# A nanobody on the surface of a Puccinia CipC-like protein

The surface this nanobody covers is a helix and an adjoining loop on the CipC-like antibiotic response protein from Puccinia. It mixes charged side chains with a few hydrophobic ones. All structures and changes in binding described here come from computation, not measurement.

Target sequence: MGFFDHESEERKQYEDFNDFAPIREHKSKISHELISGAAAYEAAKSWEDHKKRNGEPEDHAKAKEIAAGIAGAFVDRMVETHGLDYIDREKAKREARERVESAIDSNGY

Starting nanobody: QVQLQESGGGLVQPGGSLRLSCAASGTIANIKYMGWYRQAPGKERELVASIARHGYTIYAESVEGRFTISRDNVKNTLYLQMNSLKPEDTAMYYCRDFDNNSWGQGTQVTVSS

Computed backbone of the complex, before any changes:
Amino acid sequence: MGFFDHESEERKQYEDFNDFAPIREHKSKISHELISGAAAYEAAKSWEDHKKRNGEPEDHAKAKEIAAGIAGAFVDRMVETHGLDYIDREKAKREARERVESAIDSNGY
Amino acid sequence: QVQLQESGGGLVQPGGSLRLSCAASGTIANIKYMGWYRQAPGKERELVASIARHGYTIYAESVEGRFTISRDNVKNTLYLQMNSLKPEDTAMYYCRDFDNNSWGQGTQVTVSS
């Protein structure tokens, strides 16, 4: 499960990113929006695994803090793994954090 | 194995429009990404546009804003809408299925005043 279902923009962006990012002909055309959605999706999945192992966080703010940190780390990994040096990394991180935080807000803790 | 056949090419004046079609012999819904390439005489084949499974698109800089790639998974057809055509767009246009590395036979586009 997770915060993003199969119709979510984040899941679609994750799948399209993974299909496109390894292709040399496509590399220079990957947008920070695609990266931010893909990272938010992976962060949500990673956050669900964190909850299964460690239980629910103390409060809503802590849940968002943990998930946002995970989202930022995935942006870094995606940029480094695929050599996307032209991407504004901080903008992509900010957007990824906002998307996962918004999803946590929508699911109500 | 999916077979691809392009159509819609032709002779057109500068500023005109054409819509290329690439009909597939089977379902394209699960194909991760498809694209259009072109090859002008004396040049190497180059990527024109590509579209991912969920609709993320990319375009060569030379065609951005003028061409639109799309896919219709019900009709199993890939399209390239070409507007504001220029003589530099003259080439043989090929459809490609990246998953199977399959190509169509090509359709000629000629832009001449």

Numbering runs sequentially along each chain and follows no antibody scheme. On the target, the helix presents Lys12, Glu15, Asp16, Asp19 and Phe20. The loop contributes Ile23, Glu25, His26, Lys29, Ile30 and Ser31, followed by the helical Leu34. Every substitution is in the binder, and each mutant is made from and compared with the current lead, the best design up to that point.

## CDR2 and the acidic side chains

Following Y56Q, the binder is predicted to bind far less tightly than the starting design. Tyr56, in CDR2, packs against target Asp16, Phe20 and Leu34. It hydrogen-bonds to the target backbone at Lys29 and Ser31, and its own backbone bonds to Asp16. With glutamine, no reliable complex emerges. A flexible amide probably cannot replace a rigid ring that spans helix and loop.

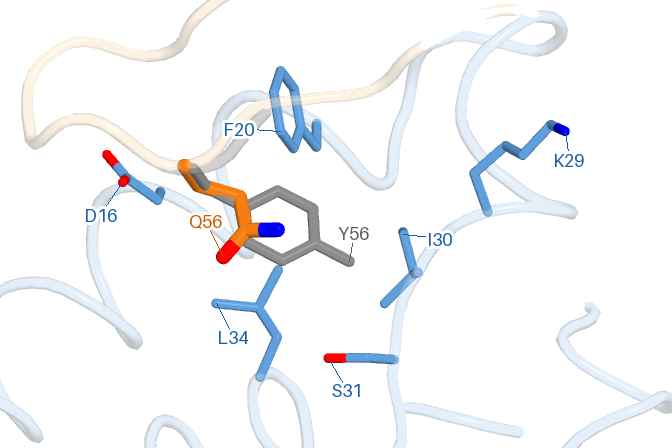
Y56Q near target Asp16, Phe20, Lys29, Ser31 and Leu34, with the old side chain gray, the new one orange and target residues blue. Only one of the repeated predictions is pictured each time, with dashes for its possible hydrogen bonds; the text goes by what most predictions agree on, which may be fewer bonds.

A52K seems to diminish predicted affinity sharply. The methyl group of CDR2 Ala52 rests against target Asp16 and Phe20, whereas the lysine mutant has no dependable pose. Nearby acids might look inviting to a positive charge, but there is probably too little room for so long a side chain.

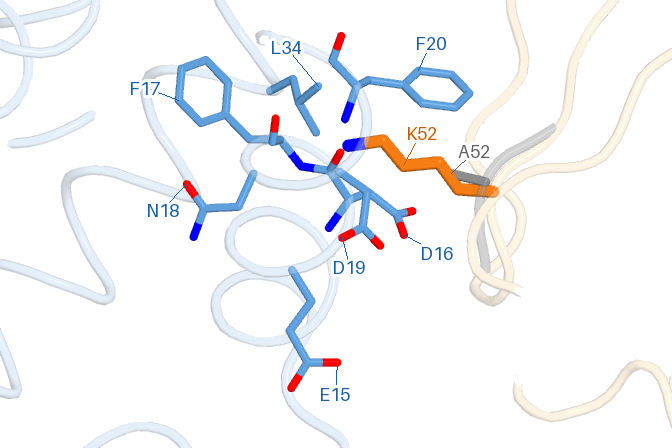
A52K laid onto the earlier design's pose, near target Asp16, Asp19 and Phe20.

If R53K/R96N is applied, predicted binding goes up. Arg53 in CDR2 forms a salt bridge with target Asp19, and Arg96 in CDR3 forms one with Glu25. In the mutant, Lys53 only grazes Glu15 and Asp16, Asn96 makes no lasting contact, and the backbone of binder Gly55 gains a hydrogen bond to Asp16. Exposed salt bridges often contribute little because water competes for the charges, though that alone does not explain a gain. Neither substitution can be credited separately, and both enter the current lead.

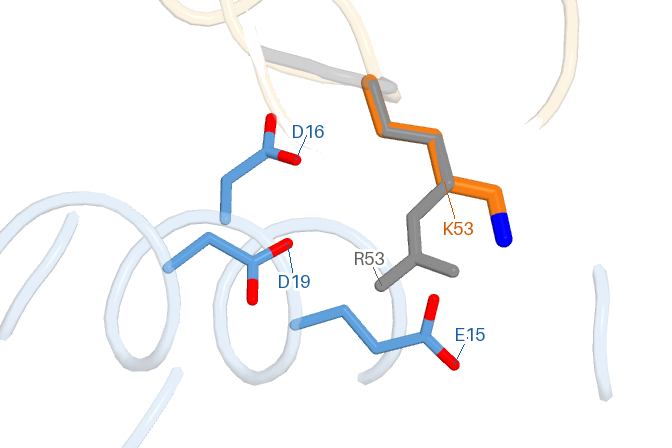
R53K with target Glu15, Asp16 and Asp19.

## Around target Phe20

According to the prediction, the Y33F/S50P/A52T mutant binds far worse than the current lead. Tyr33 in CDR1 lies against target Asp19, Phe20, Ile23 and His26, while Ser50 in CDR2 touches and hydrogen-bonds to His26. The mutant cannot be placed with confidence. It removes their hydroxyls, constrains the backbone with proline and puts a branched residue at 52, any of which might matter.

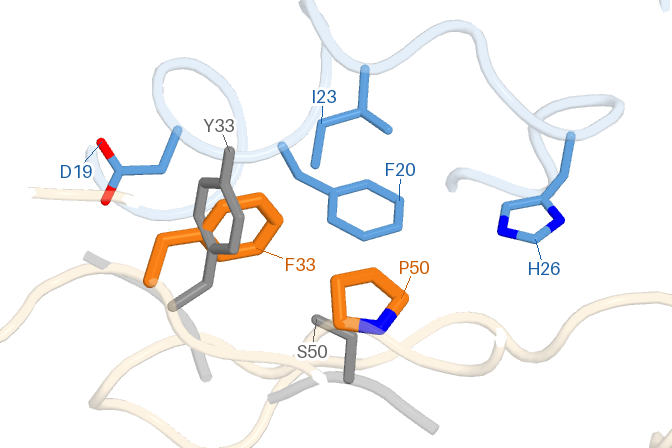
Y33F and S50P with target Asp19, Phe20, Ile23 and His26.

For A52G, the computed effect on binding is unfavorable. Without the methyl group, residue 52 scarcely reaches target Asp16 and Phe20. Binder Ser50 now touches Phe20 and the Lys53 backbone bonds to Asp16, but Gly55 loses its bond to Asp16 and Tyr56 its packing on Ser31. Alanine appears to fill a small space that glycine leaves empty.

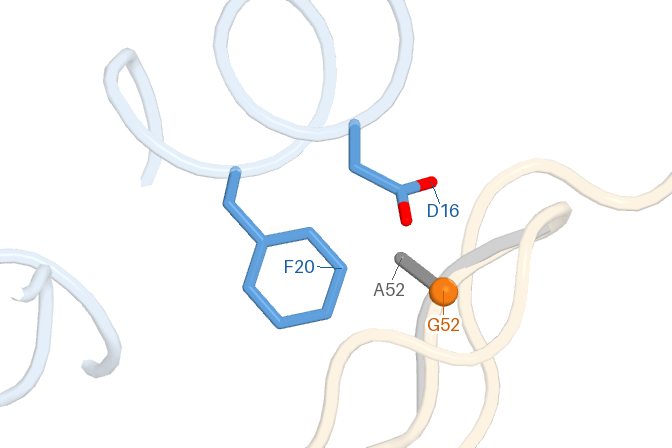
A52G with target Asp16 and Phe20.

Following S50G/A52I/K53D, the binder is expected to hold the target far less tightly. No convincing pose is found. Glycine removes the side chain that bonds to target His26, isoleucine adds bulk against Phe20, and aspartate brings negative charge toward Glu15 and Asp16. Each is a plausible liability, but their shares are unknown.

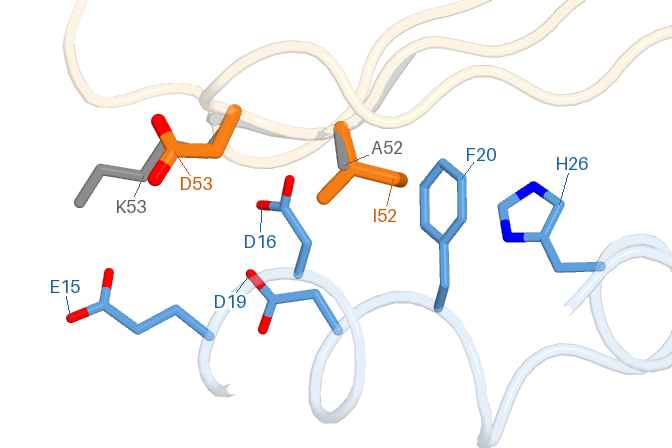
A52I and K53D laid onto the earlier design's pose, near target Glu15, Asp16, Asp19, Phe20 and His26.

Y56F appears to weaken predicted affinity greatly. Phenylalanine retains the ring that tyrosine sets against target Asp16, Phe20, Ser31 and Leu34, yet the modelled complex becomes unreliable. Only the hydroxyl is missing, which suggests that its bonds to the target backbone at Lys29 and Ser31 help locate the binder.

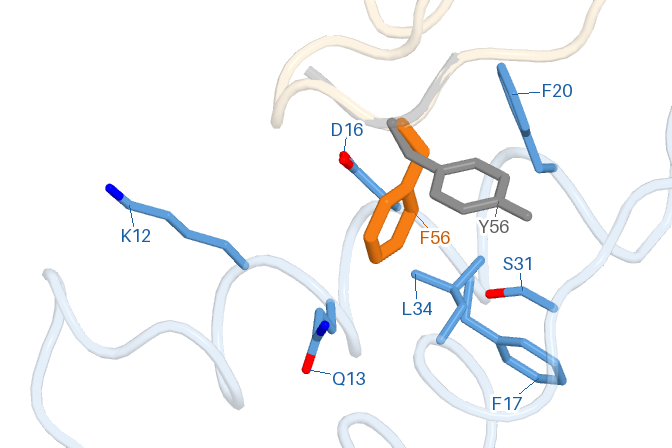
Y56F laid onto the earlier design's pose, near target Asp16, Phe20, Ser31 and Leu34.

If Y33N/G55P/Y59G is applied, computed binding falls steeply. In the current lead, Tyr33 covers target Phe20 and its neighbors, while the CDR2 backbone bonds to Asp16 at Gly55 and to Lys29 at Tyr59. The mutant has no trustworthy pose. Asparagine offers less hydrophobic surface, proline lacks a backbone NH, and glycine loosens the chain, so several causes are possible.

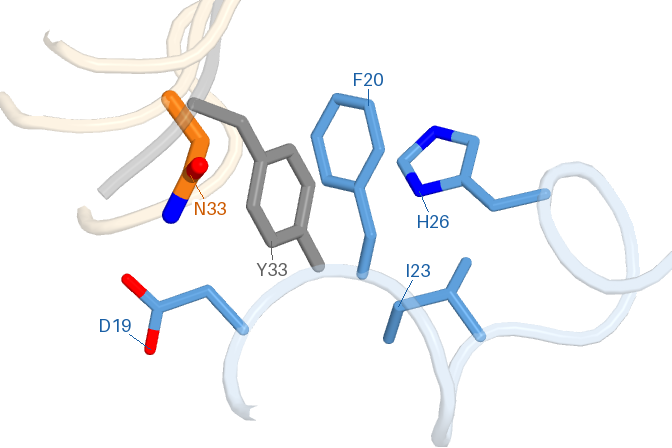
Y33N laid onto the earlier design's pose, near target Asp19, Phe20, Ile23 and His26.

## The helix and the His26 loop

The prediction has the Y33V/G55R/I58Q mutant binding better than the current lead. Val33 keeps tyrosine's contacts with target Asp19, Phe20 and Ile23 but no longer reaches His26. Arg55 merely brushes Asp16, without glycine's backbone bond. In CDR2, Gln58 packs on Phe20, His26 and Lys29 as isoleucine does, and adds a hydrogen bond to the His26 backbone. Binder framework residue Leu47 now touches Glu25, while Tyr56 loses its bond to the Lys29 backbone. All three substitutions carry forward, their separate effects unresolved.

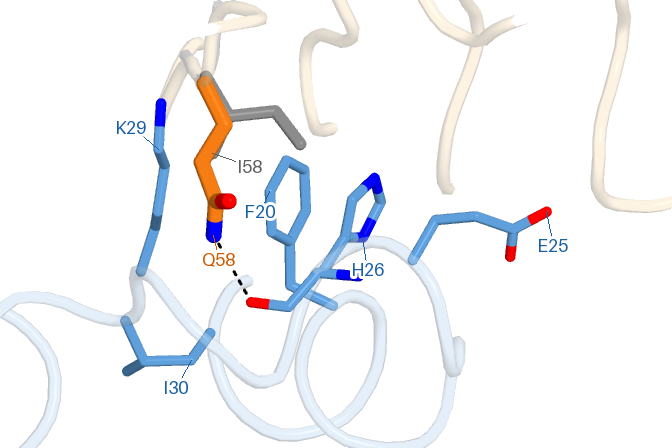
I58Q with target Phe20, Glu25, His26, Lys29 and Ile30.

For the reversion Q58I, the predicted effect is favorable. Isoleucine packs on the same target residues but gives up the bond to His26, and a salt bridge between binder Glu64 and target Lys29 also disappears. Tyr56, however, regains its bond to the Lys29 backbone and adds one to Ser31. A hydrophobic residue at 58 may suit Phe20 better and help seat Tyr56. This mutant becomes the current lead, and it implies that the previous gain comes from Y33V, G55R or both.

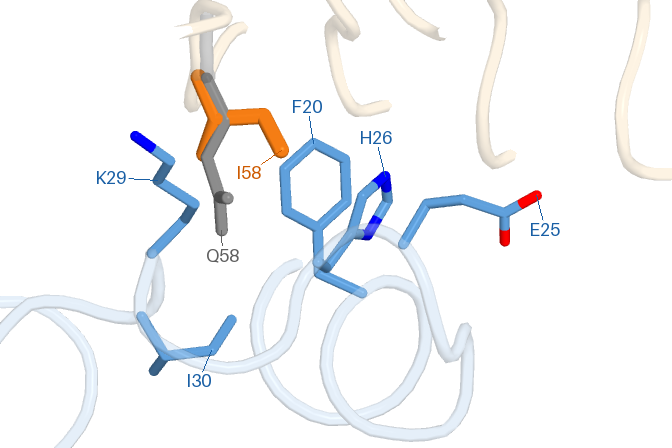
Q58I with target Phe20, Glu25, His26, Lys29 and Ile30.

Following K32N/A52L, the binder is predicted to bind much less tightly. Lys32 in CDR1 leans on target Asp19, and Ala52 on Asp16 and Phe20. The mutant finds no credible placement. Crowding by leucine would fit the lysine result at 52, although losing a positive charge beside Asp19 could also contribute.

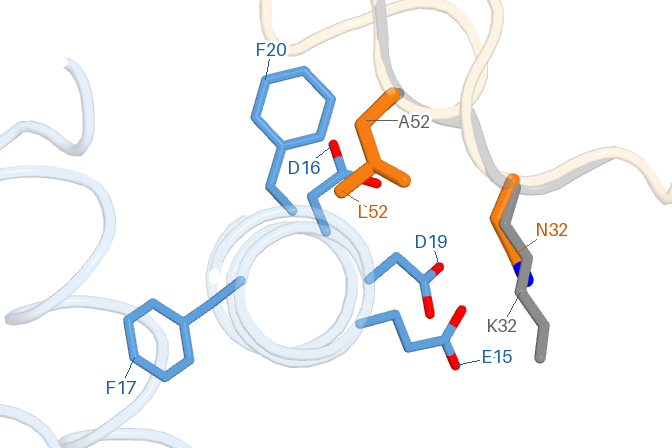
A52L and K32N laid onto the earlier design's pose, near target Asp16, Asp19 and Phe20.

S50V/A52I seems to cut predicted affinity severely. Ser50 and Ala52 both touch target Phe20 in the current lead, and the mutant's position is uncertain. Valine cannot make serine's hydrogen bond to His26, and isoleucine again enlarges residue 52. Either could outweigh the added hydrophobic surface.

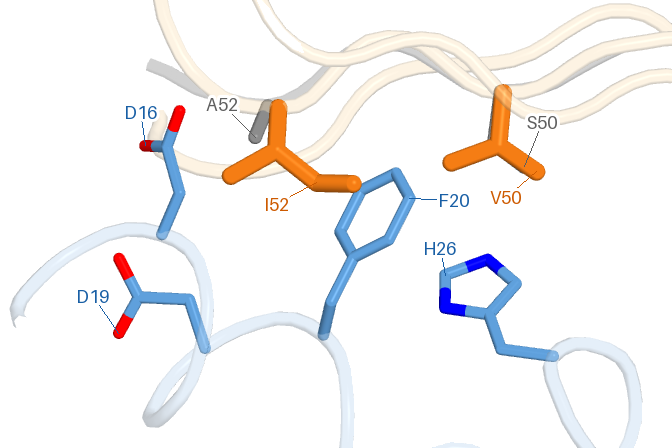
A52I and S50V laid onto the earlier design's pose, near target Asp16, Asp19, Phe20 and His26.

If I58L is applied, modelled binding goes down. Leucine still packs against target Phe20, His26 and Lys29, but the backbone of neighboring binder Tyr59 loses its hydrogen bond to Lys29. The two isomers branch at different carbons, so shape apparently matters here as well as hydrophobicity.

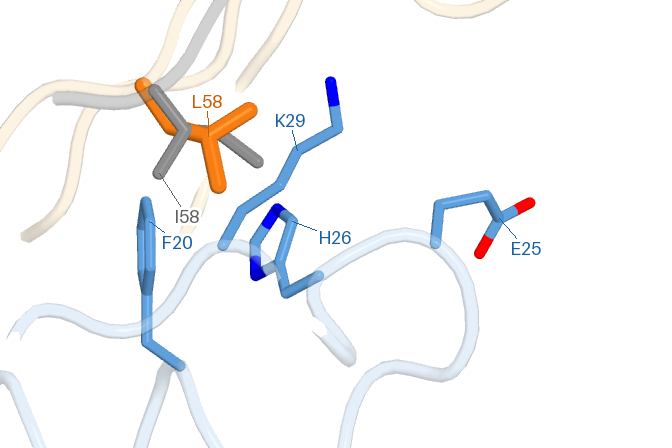
I58L with target Phe20, Glu25, His26 and Lys29.

## Polar contacts along CDR2

By the prediction, the V33Y/A52S/K53R mutant binds far worse than the current lead. Tyr33 reaches target His26 again, Ser52 hydrogen-bonds to Asp16 while touching Phe20, and Arg53 forms salt bridges with Glu15 and Asp19 that lysine lacks. Elsewhere, binder Tyr37 loses its bond to Glu25, Ser50 its packing on Phe20, and His54 its backbone bond to Asp16. The new polar contacts may come at the expense of the overall fit, though no single substitution can be blamed.

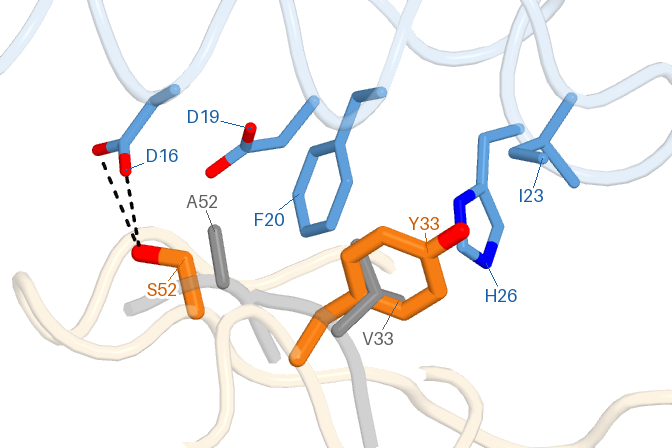
V33Y and A52S with target Asp16, Asp19, Phe20, Ile23 and His26.

For Y56F, now made in a different background, the computed effect is unfavorable. This time a pose is retained. Phe56 keeps the packing on target Asp16, Phe20, Ser31 and Leu34, and its backbone still bonds to Asp16, but the hydrogen bonds to Lys29 and Ser31 vanish. The comparison points to the hydroxyl as valuable in its own right.

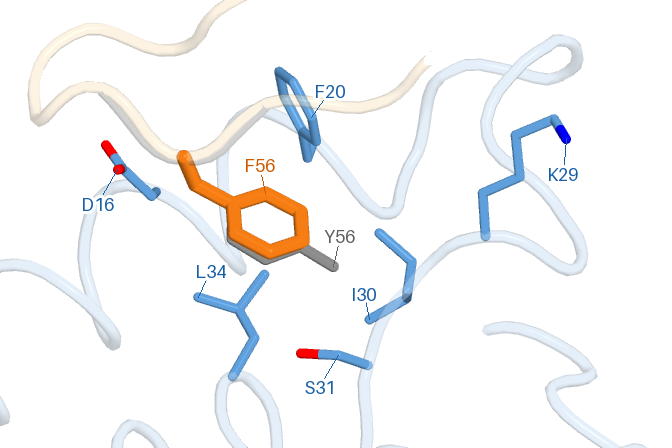
Y56F with target Asp16, Phe20, Lys29, Ile30, Ser31 and Leu34.

Following S50H, the binder is expected to bind more tightly. Like serine, histidine touches target Phe20 and His26 and hydrogen-bonds to His26. Binder Tyr56 gains packing on Ile30, while Val33 loses contact with Asp19 and Tyr37 loses its bond to Glu25. The imidazole ring probably fills the space beside the target's rings more fully while preserving the polar link. His50 joins the current lead.

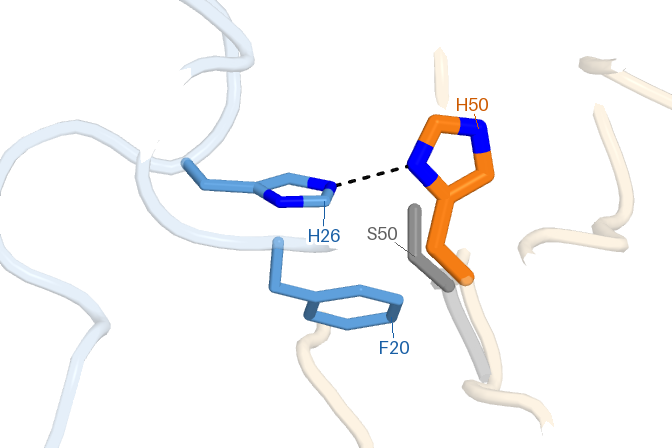
S50H with target Phe20 and His26.

K53G appears to reduce predicted affinity drastically, leaving no reliable pose. Lys53 makes only glancing contact with target Glu15 and Asp16, so direct contacts do not explain the loss. Its charge may complement the acidic helix, or glycine may make CDR2 too flexible.

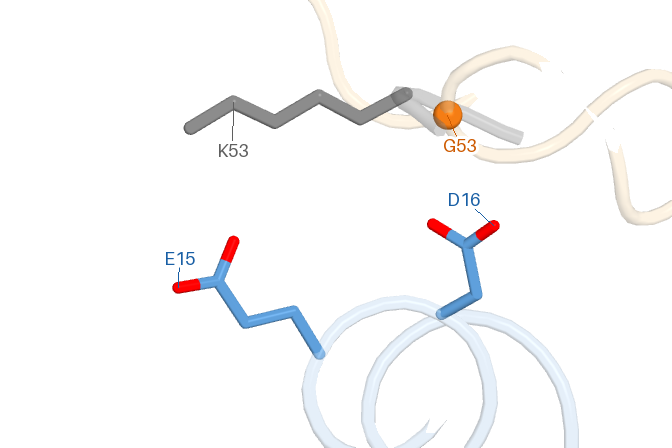
K53G laid onto the earlier design's pose, near target Glu15 and Asp16.

If A52M is applied, predicted binding drops a long way. Methionine keeps alanine's contacts with target Asp16 and Phe20 and extends to Asp19. However, binder Val33 comes away from Phe20, and Tyr56 from Ile30. The longer side chain probably wedges the surfaces apart.

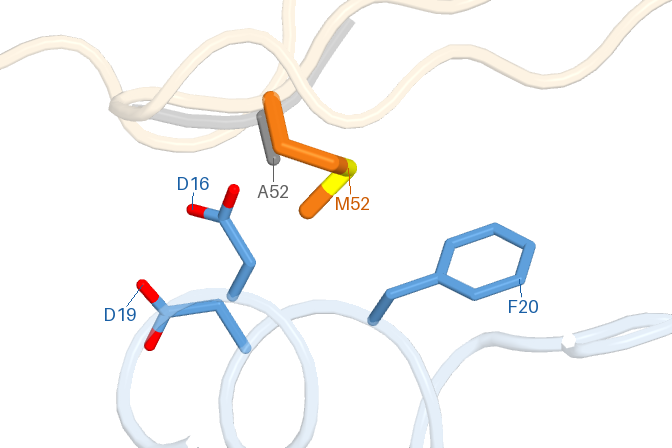
A52M with target Asp16, Asp19 and Phe20.

## What this target wants from a binder

The best design overall carries Y33V/S50H/R53K/G55R/R96N. It is predicted to bind far better than the starting nanobody, with a confidently modelled interface.

Final nanobody: QVQLQESGGGLVQPGGSLRLSCAASGTIANIKVMGWYRQAPGKERELVAHIAKHRYTIYAESVEGRFTISRDNVKNTLYLQMNSLKPEDTAMYYCNDFDNNSWGQGTQVTVSS

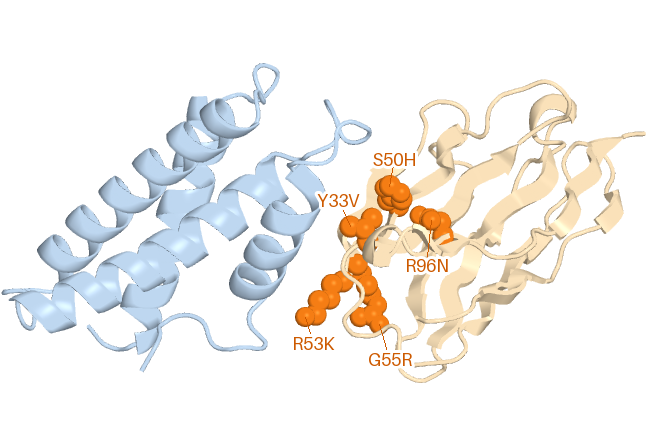
The whole final complex, with the target pale blue, the binder pale orange and side chains that differ from the start as orange spheres.

The predictions favor a close fit around target Phe20, supplied mostly by CDR2. Binder position 56 needs tyrosine, with a ring for packing and a hydroxyl for the backbone at Lys29 and Ser31. Position 52 needs the small methyl of alanine, as every replacement tried, alone or in combination, is predicted to bind worse. Position 58 prefers isoleucine to leucine or glutamine, and position 50 benefits from histidine's ring and hydrogen bond to target His26.

Around this core, binder Val33 is enough to contact target Phe20 and Ile23, and Lys53 is favored over glycine beside the acidic helix. Binder His54 bonds to Glu15 and Asp16, though it is never varied, and the Tyr59 backbone holds Lys29.

The predictions argue against enlarging or removing the side chain at 52, dropping the hydroxyl at 56, and pursuing salt bridges at the cost of the packing around Phe20.